Mutations in a nanobody against the transcriptional regulator SinR

The target was the bacterial HTH-type transcriptional regulator SinR: MSNNFYTLLGKKIFCLRKSQKLSREKFAEIAGINDYYLGEIERGEKKASIDILLKISKTLNIKIHELLNLE

The starting nanobody, numbered sequentially along its chain, was: QVQLVESGGRLVQTGGSLRLSCAASGDVFSIFQTGWFRQAPGKEREFVAAILRKFPLSYYADSVAGRFTISRDNAKNTVALQMNSLKPEDTAIYYCAALGVNDPGMEYDYWGQGTQVTVSS

Modelled complex:
């Protein structure tokens, strides 16, 4: 994947979360992921595993292929 | 580099409507999202709304949700802010800003000059 894939993915996750009016803390609680780690993901600082991305997509109520479509 | 030019700000009455426009030029394909911000006299600049360039996703500050609508026309490289049910507290200079695809975080790097919106009571 390109160097900016995780940067774009993180920005998209941030924007999708904001569109649902959820704080990072509340979203992380619902998704069952660490709040600090979610912050790193949104800033593009971590390469989230497929398990984490599935939790995020489920919380966002979108399919994972929709989440990962950054083109 | 990206250049942004706002237009459409003017004086309107409370309860009125106004449509702002932001025209982008330069490296427009590098834009990840375009946002509107506003700054009232003596206050900090605050987020109003944003729209992503490539995805059908927009989001709003709570203070304007349901009253303002952000939209885009990628063929014309413009982003618009439709402002309805205007209140005196919406009076501010409105800025268009762009965040690039390669920029880390969510800090906007490109800013327009601003357009004044004044809502009379």
């Amino acid at each position: 994947m390109s160097n900016n894939f995780y940067t774009l993915l993180g920005k998209k996750i941030f924007c999708l979360r904001k569109s649902q009016k959820l704080s990072r803390e509340k979203f992380a609680e619902i998704a069952g992921i660490n709040d600090y780690y979610l912050g790193e993901i949104e800033r593009g600082e971590k390469k989230a595993s497929i398990d984490i991305l599935l939790k995020i997509s489920k919380t966002l109520n979108i399919k994972i292929h929709e989440l990962l479509n950054l083109e | 580099q990206v250049q942004l030019v706002e237009s459409g700000g003017r004086l309107v009455q409370t309860g009125g409507s106004l449509r702002l426009s932001c025209a982008a030029s330069g490296d427009v394909f590098s834009i990840f999202q375009t946002g509107w911000f506003r700054q009232a006299p003596g206050k900090e600049r605050e987020f109003v709304a944003a729209i992503l360039r490539k995805f059908p996703l927009s989001y709003y500050a709570d203070s304007v949700a349901g009253r303002f609508t952000i939209s885009r026309d990628n063929a014309k490289n413009t982003v618009a802010l439709q402002m309805n049910s205007l209140k005196p507290e919406d009076t501010a200079i409105y800025y268009c800003a762009a965040l690039g695809v390669n920029d880390p975080g969510m800090e906007y790097d490109y800013w327009g000059q601003g357009t004044q919106v004044t809502v009379s009571s």

All structures and binding effects described here, however plausible, were computed rather than measured.

The first variant, p.Gly105Ala in CDR3, was expected to be a weaker binder than the starting design, which remained the baseline. The glycine backbone had hydrogen-bonded to target Lys11, whereas the alanine variant could not be placed reliably on SinR. The loop may have needed glycine's flexibility or its lack of bulk.

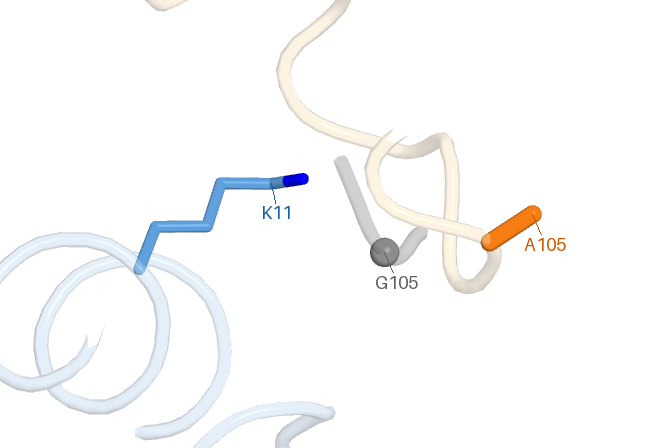
The p.Gly105Ala site and target Lys11, with the old residue in gray, the new in orange and the target in blue. The close-ups each come from a single predicted structure, whose polar contacts are dashed; some don't hold up in repeat predictions, and the text doesn't count them.

In CDR2, p.Leu52Ile was predicted to weaken binding. Leucine had rested against target Cys15, but its isomer gave no dependable model of the complex, leaving no new contacts to explain the loss.

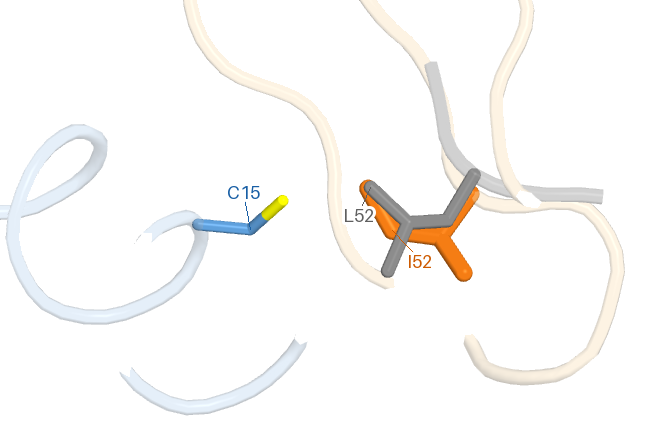
The p.Leu52Ile mutation beside target Cys15.

At the same position, p.Leu52Val was expected to enhance affinity, and it entered the baseline. Valine kept the contact with target Cys15. Elsewhere, binder Leu99 came against target Lys11, while framework Asp62 lost its salt bridge to target Lys21. Since valine and isoleucine both branch at the beta carbon, valine's smaller size probably made the difference, perhaps letting the nanobody settle differently on the helix.

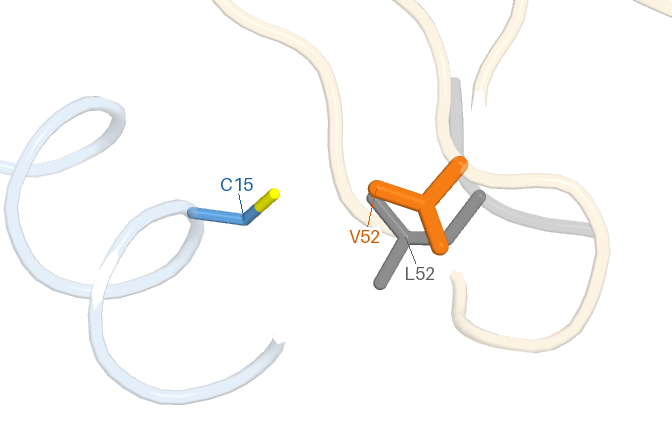
The p.Leu52Val mutation beside target Cys15.

A CDR3 variant combining p.Leu99Met, p.Asp103Ser and p.Met106His was expected to be a stronger binder, and all three mutations were carried forward. Met99 preserved the packing against target Lys11, and Ser103 added a hydrogen bond to that lysine while retaining the backbone one. At position 106, methionine had lain against target Lys11 and Phe14. Histidine kept Phe14, reached target Glu42 and Arg43, and hydrogen-bonded to the Glu42 backbone. A polar ring plausibly suited this boundary between aromatic and charged surface, but the gain could not be assigned to any one mutation.

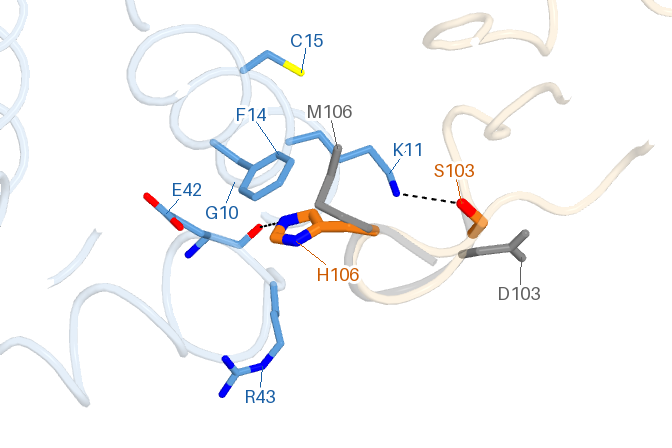
The p.Met106His and p.Asp103Ser mutations with target Lys11, Phe14, Glu42 and Arg43.

With p.Phe29Ser in CDR1, predicted affinity was essentially unchanged, and the baseline kept phenylalanine. Neither residue made persistent contact with SinR, which probably explained the tolerance. A hydrogen bond appeared between binder Lys54 and the backbone of target Leu70, without evident benefit.

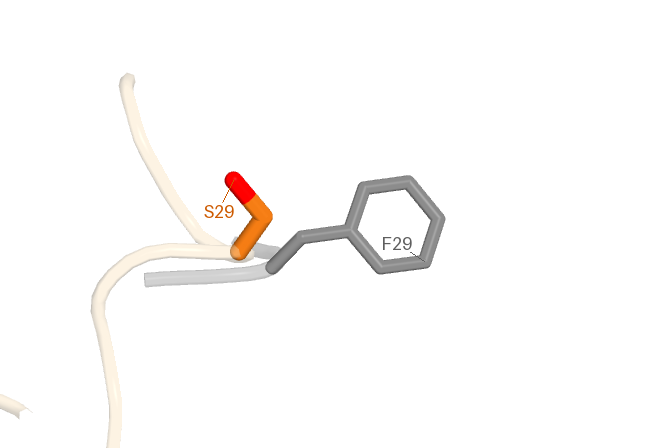
The p.Phe29Ser mutation, with no target residue near enough to be drawn.

Back in CDR3, p.Gly105Tyr was expected to reduce affinity sharply. In place of a complex with the glycine backbone bonded to target Lys11, there was no trustworthy binding arrangement. As with alanine, a lack of room or backbone freedom seemed likely.

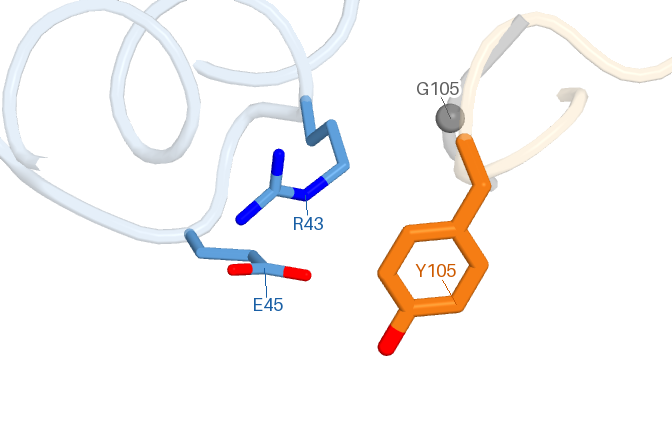
The p.Gly105Tyr mutation with target Arg43 and Glu45.

Another substitution there, p.Gly105Arg, was predicted to weaken binding greatly. The backbone hydrogen bond to target Lys11 disappeared, and the new positive charge sat close to target Arg43. Binder Met99 also lost its packing against Lys11, and binder Ser103 lost a hydrogen bond to it. New contacts, from binder Tyr60 and Asp62 to target Lys21 and from binder Gly100 to target Lys11, did not compensate. Charge repulsion may have added to the cost of replacing glycine.

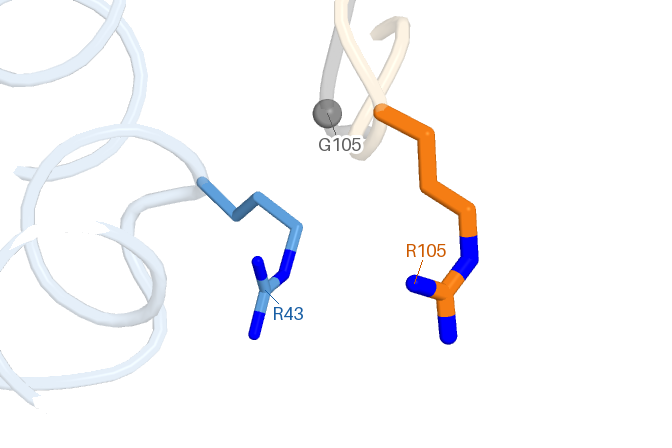
The p.Gly105Arg mutation near target Arg43.

Together, p.Ser58Arg in CDR2 and p.Gly100Asn and p.Val101Ile in CDR3 were expected to give a weaker binder. Before and after, positions 58 and 100 only grazed target Ser19 and Lys11, respectively, and position 101 leaned on target Leu8. Binder Lys54 gained contact with Leu8, while binder Ser103 lost a hydrogen bond to Lys11. The larger CDR3 side chains may have disturbed the loop, though their effects were not separated.

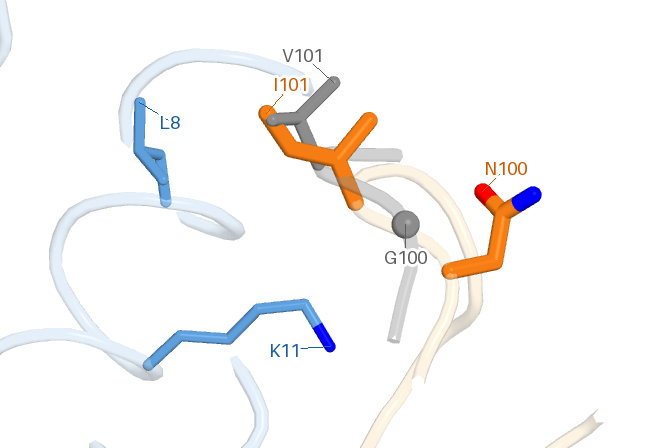
The p.Val101Ile and p.Gly100Asn mutations with target Leu8 and Lys11.

The single mutation p.Val101Glu was expected to leave affinity about where it was, and was not retained. Glutamate lay against target Leu8 as valine had, presumably through its methylene groups, suggesting that a fully hydrophobic side chain was unnecessary here.

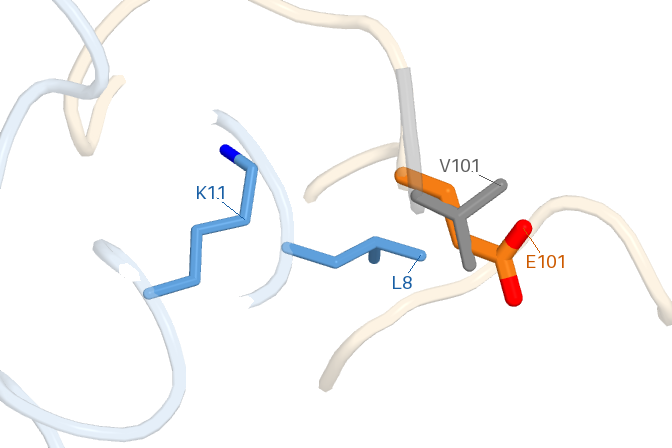
The p.Val101Glu mutation with target Leu8 and Lys11.

The CDR2 variant p.Tyr59Trp was expected to be a much weaker binder. Both rings contacted target Cys15 and Lys18, but with tryptophan, binder Phe55 came away from target Leu70. The larger indole may have kept its own contacts at the price of shifting the rest of CDR2.

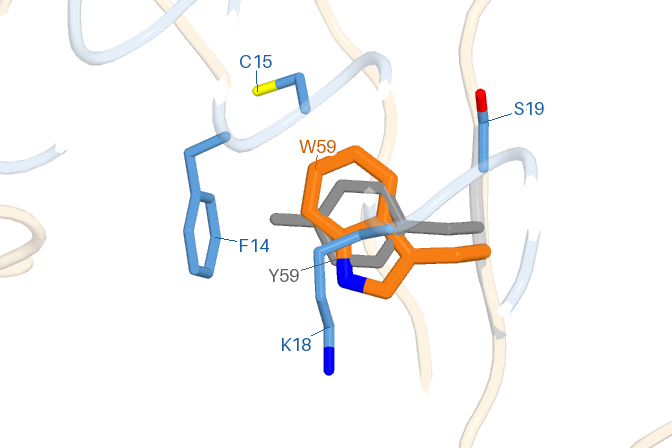
The p.Tyr59Trp mutation with target Phe14, Cys15, Lys18 and Ser19.

In CDR3, p.His106Val was predicted neither to strengthen nor to weaken binding appreciably, so histidine stayed. Valine held on to target Phe14 but gave up the contacts with target Glu42 and Arg43. Binder Ser103 lost a hydrogen bond to target Lys11, while the backbones of binder Tyr60 and Gly100 gained bonds to target Lys21 and Lys11, respectively. Either these changes balanced out, or covering Phe14 was this position's main contribution.

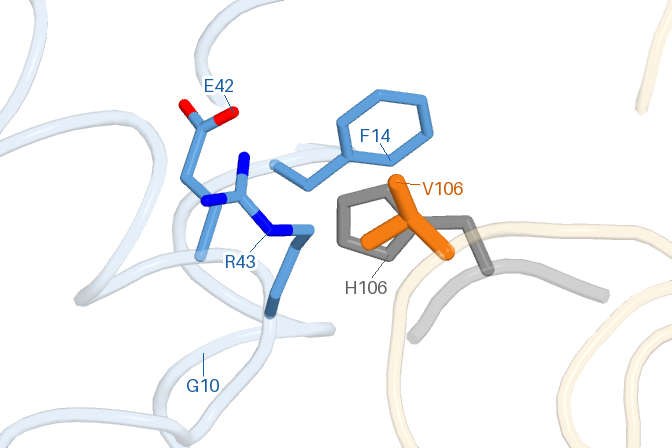
The p.His106Val mutation with target Gly10, Phe14, Glu42 and Arg43.

Shortening a CDR1 side chain with p.Gln33Ala was predicted to strengthen binding, and this variant became the baseline. Glutamine had only brushed target Cys15, and alanine made no lasting contact. Its neighbor Phe32, however, moved its packing from target Cys15 to Lys12, and the backbone of binder Gly100 bonded to target Lys11. The benefit therefore seemed indirect, with removal of a marginal polar side chain letting nearby residues fit better.

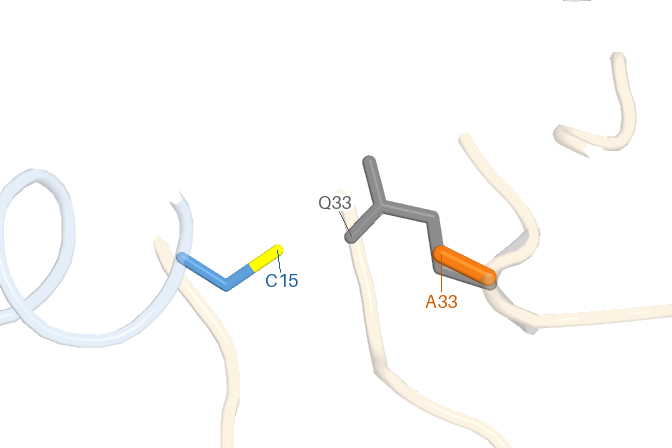
The p.Gln33Ala mutation with target Cys15.

Combining p.Phe32Leu in CDR1 with p.Phe55Arg and p.Tyr59Asp in CDR2 was expected to reduce affinity severely. In the baseline, Phe32 had covered target Leu8, Lys11 and Lys12, Phe55 had met target Lys12 and Leu70, and Tyr59 had spanned target Cys15, Lys18 and Ser19. The variant yielded no reliable complex. Losing so much aromatic surface, and perhaps placing arginine near a lysine, offered a reasonable explanation, but no single mutation could be blamed.

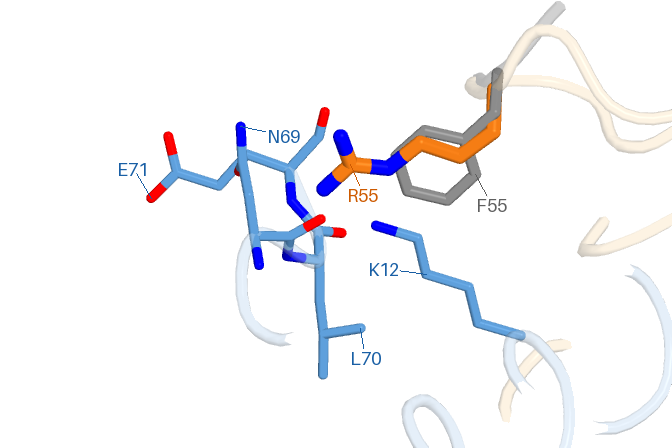
The p.Phe55Arg mutation, with the variant laid onto the earlier design's pose, beside target Lys12, Asn69, Leu70 and Glu71.

For p.Phe32Tyr, the prediction was little change in binding, and phenylalanine was kept. Tyrosine still covered target Leu8 and Lys11, but exchanged packing against target Lys12 for a hydrogen bond to its backbone. That bond may only have repaid the lost packing and the cost of taking the hydroxyl out of water.

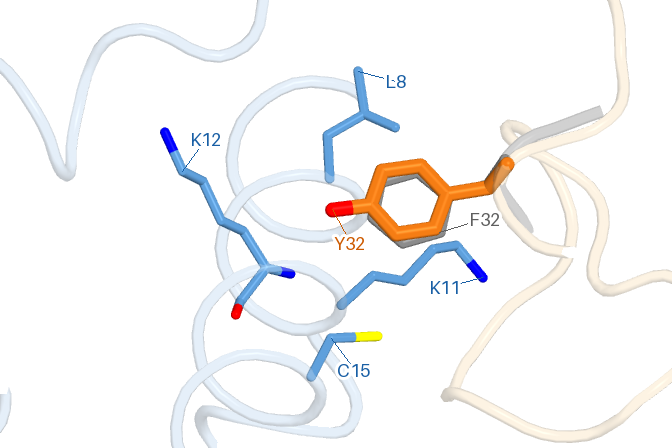
The p.Phe32Tyr mutation with target Leu8, Lys11, Lys12 and Cys15.

The CDR3 mutation p.Val101Ala was expected to enhance affinity and was added to the baseline. Valine's packing against target Leu8 gave way to glancing contacts with target Asn4, Thr7, Leu8 and Lys11, while binder Met99 reached target Phe14. Given that glutamate had been neutral and isoleucine had been part of an unfavorable combination, small size probably mattered more here than hydrophobic bulk, perhaps by easing the fit of the loop.

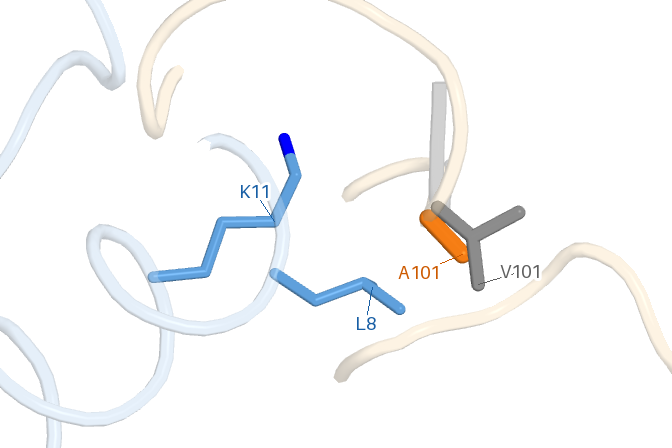
The p.Val101Ala mutation with target Leu8 and Lys11.

A variant carrying p.Leu57Gln in CDR2 with p.Ser103Phe and p.Gly105His in CDR3 was expected to be a far weaker binder. Leucine had touched target Cys15 and Leu16, whereas glutamine kept only Leu16. Positions 103 and 105 retained their backbone bonds to target Lys11, but the main-chain hydrogen bond between binder Gly105 and target Arg43 was lost, as was the contact of binder Met99 with target Phe14. Binder Phe32 regained target Cys15, and binder His106 bonded to the backbone of target Glu42, without offsetting the damage. Earlier variants made the glycine replacement a likely contributor, although the other mutations could also have mattered.

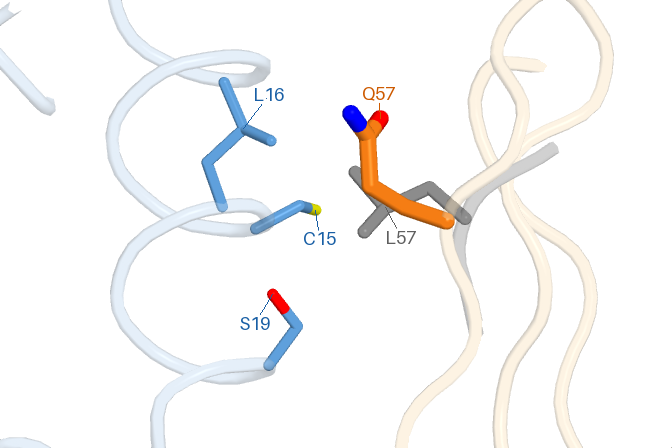
The p.Leu57Gln mutation with target Cys15, Leu16 and Ser19.

The best design overall carried p.Gln33Ala, p.Leu52Val, p.Leu99Met, p.Val101Ala, p.Asp103Ser and p.Met106His. It was expected to be a far stronger binder than the starting nanobody, and its interface was modelled with confidence.

Its sequence was: QVQLVESGGRLVQTGGSLRLSCAASGDVFSIFATGWFRQAPGKEREFVAAIVRKFPLSYYADSVAGRFTISRDNAKNTVALQMNSLKPEDTAIYYCAAMGANSPGHEYDYWGQGTQVTVSS

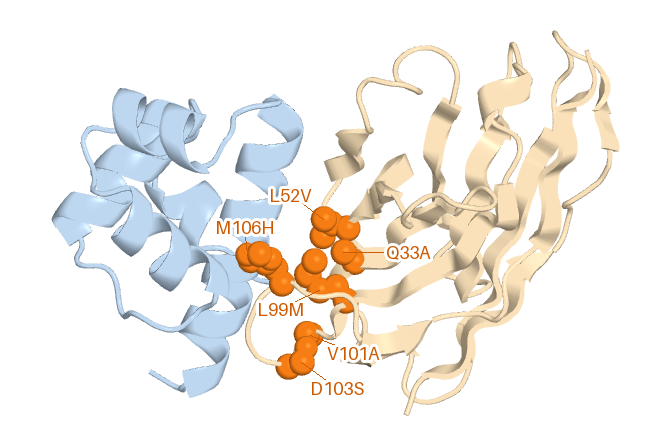
The whole final complex, with SinR in pale blue, the nanobody in pale orange and side chains that differ from the start as orange spheres.

Taken together, the predictions favored a binder that laid aromatic and aliphatic side chains along the target helix from Leu8 to Ser19. Binder Phe32 covered target Leu8, Lys11 and Lys12, with tyrosine an acceptable substitute, and binder Phe55 bridged target Lys12 and Leu70. Binder Val52, Leu57 and Tyr59 gathered around target Cys15, where size appeared to matter: valine was preferred to leucine or isoleucine at 52, and tyrosine to tryptophan at 59. Just beyond the helix, target Lys21 was held by the backbone of framework Tyr60 and a restored salt bridge from Asp62.

In CDR3, the predictions favored backbone hydrogen bonds from Gly100, Ser103 and Gly105 to target Lys11, with binder Met99 and either histidine or valine at 106 covering target Phe14. Alanine was preferred at binder positions 33 and 101, apparently because it let other residues engage. The changes to avoid were any of the tested side chains at 105, including a positive charge beside target Arg43, extra bulk at 52 or 59, and simultaneous removal of the aromatic rings at 32, 55 and 59.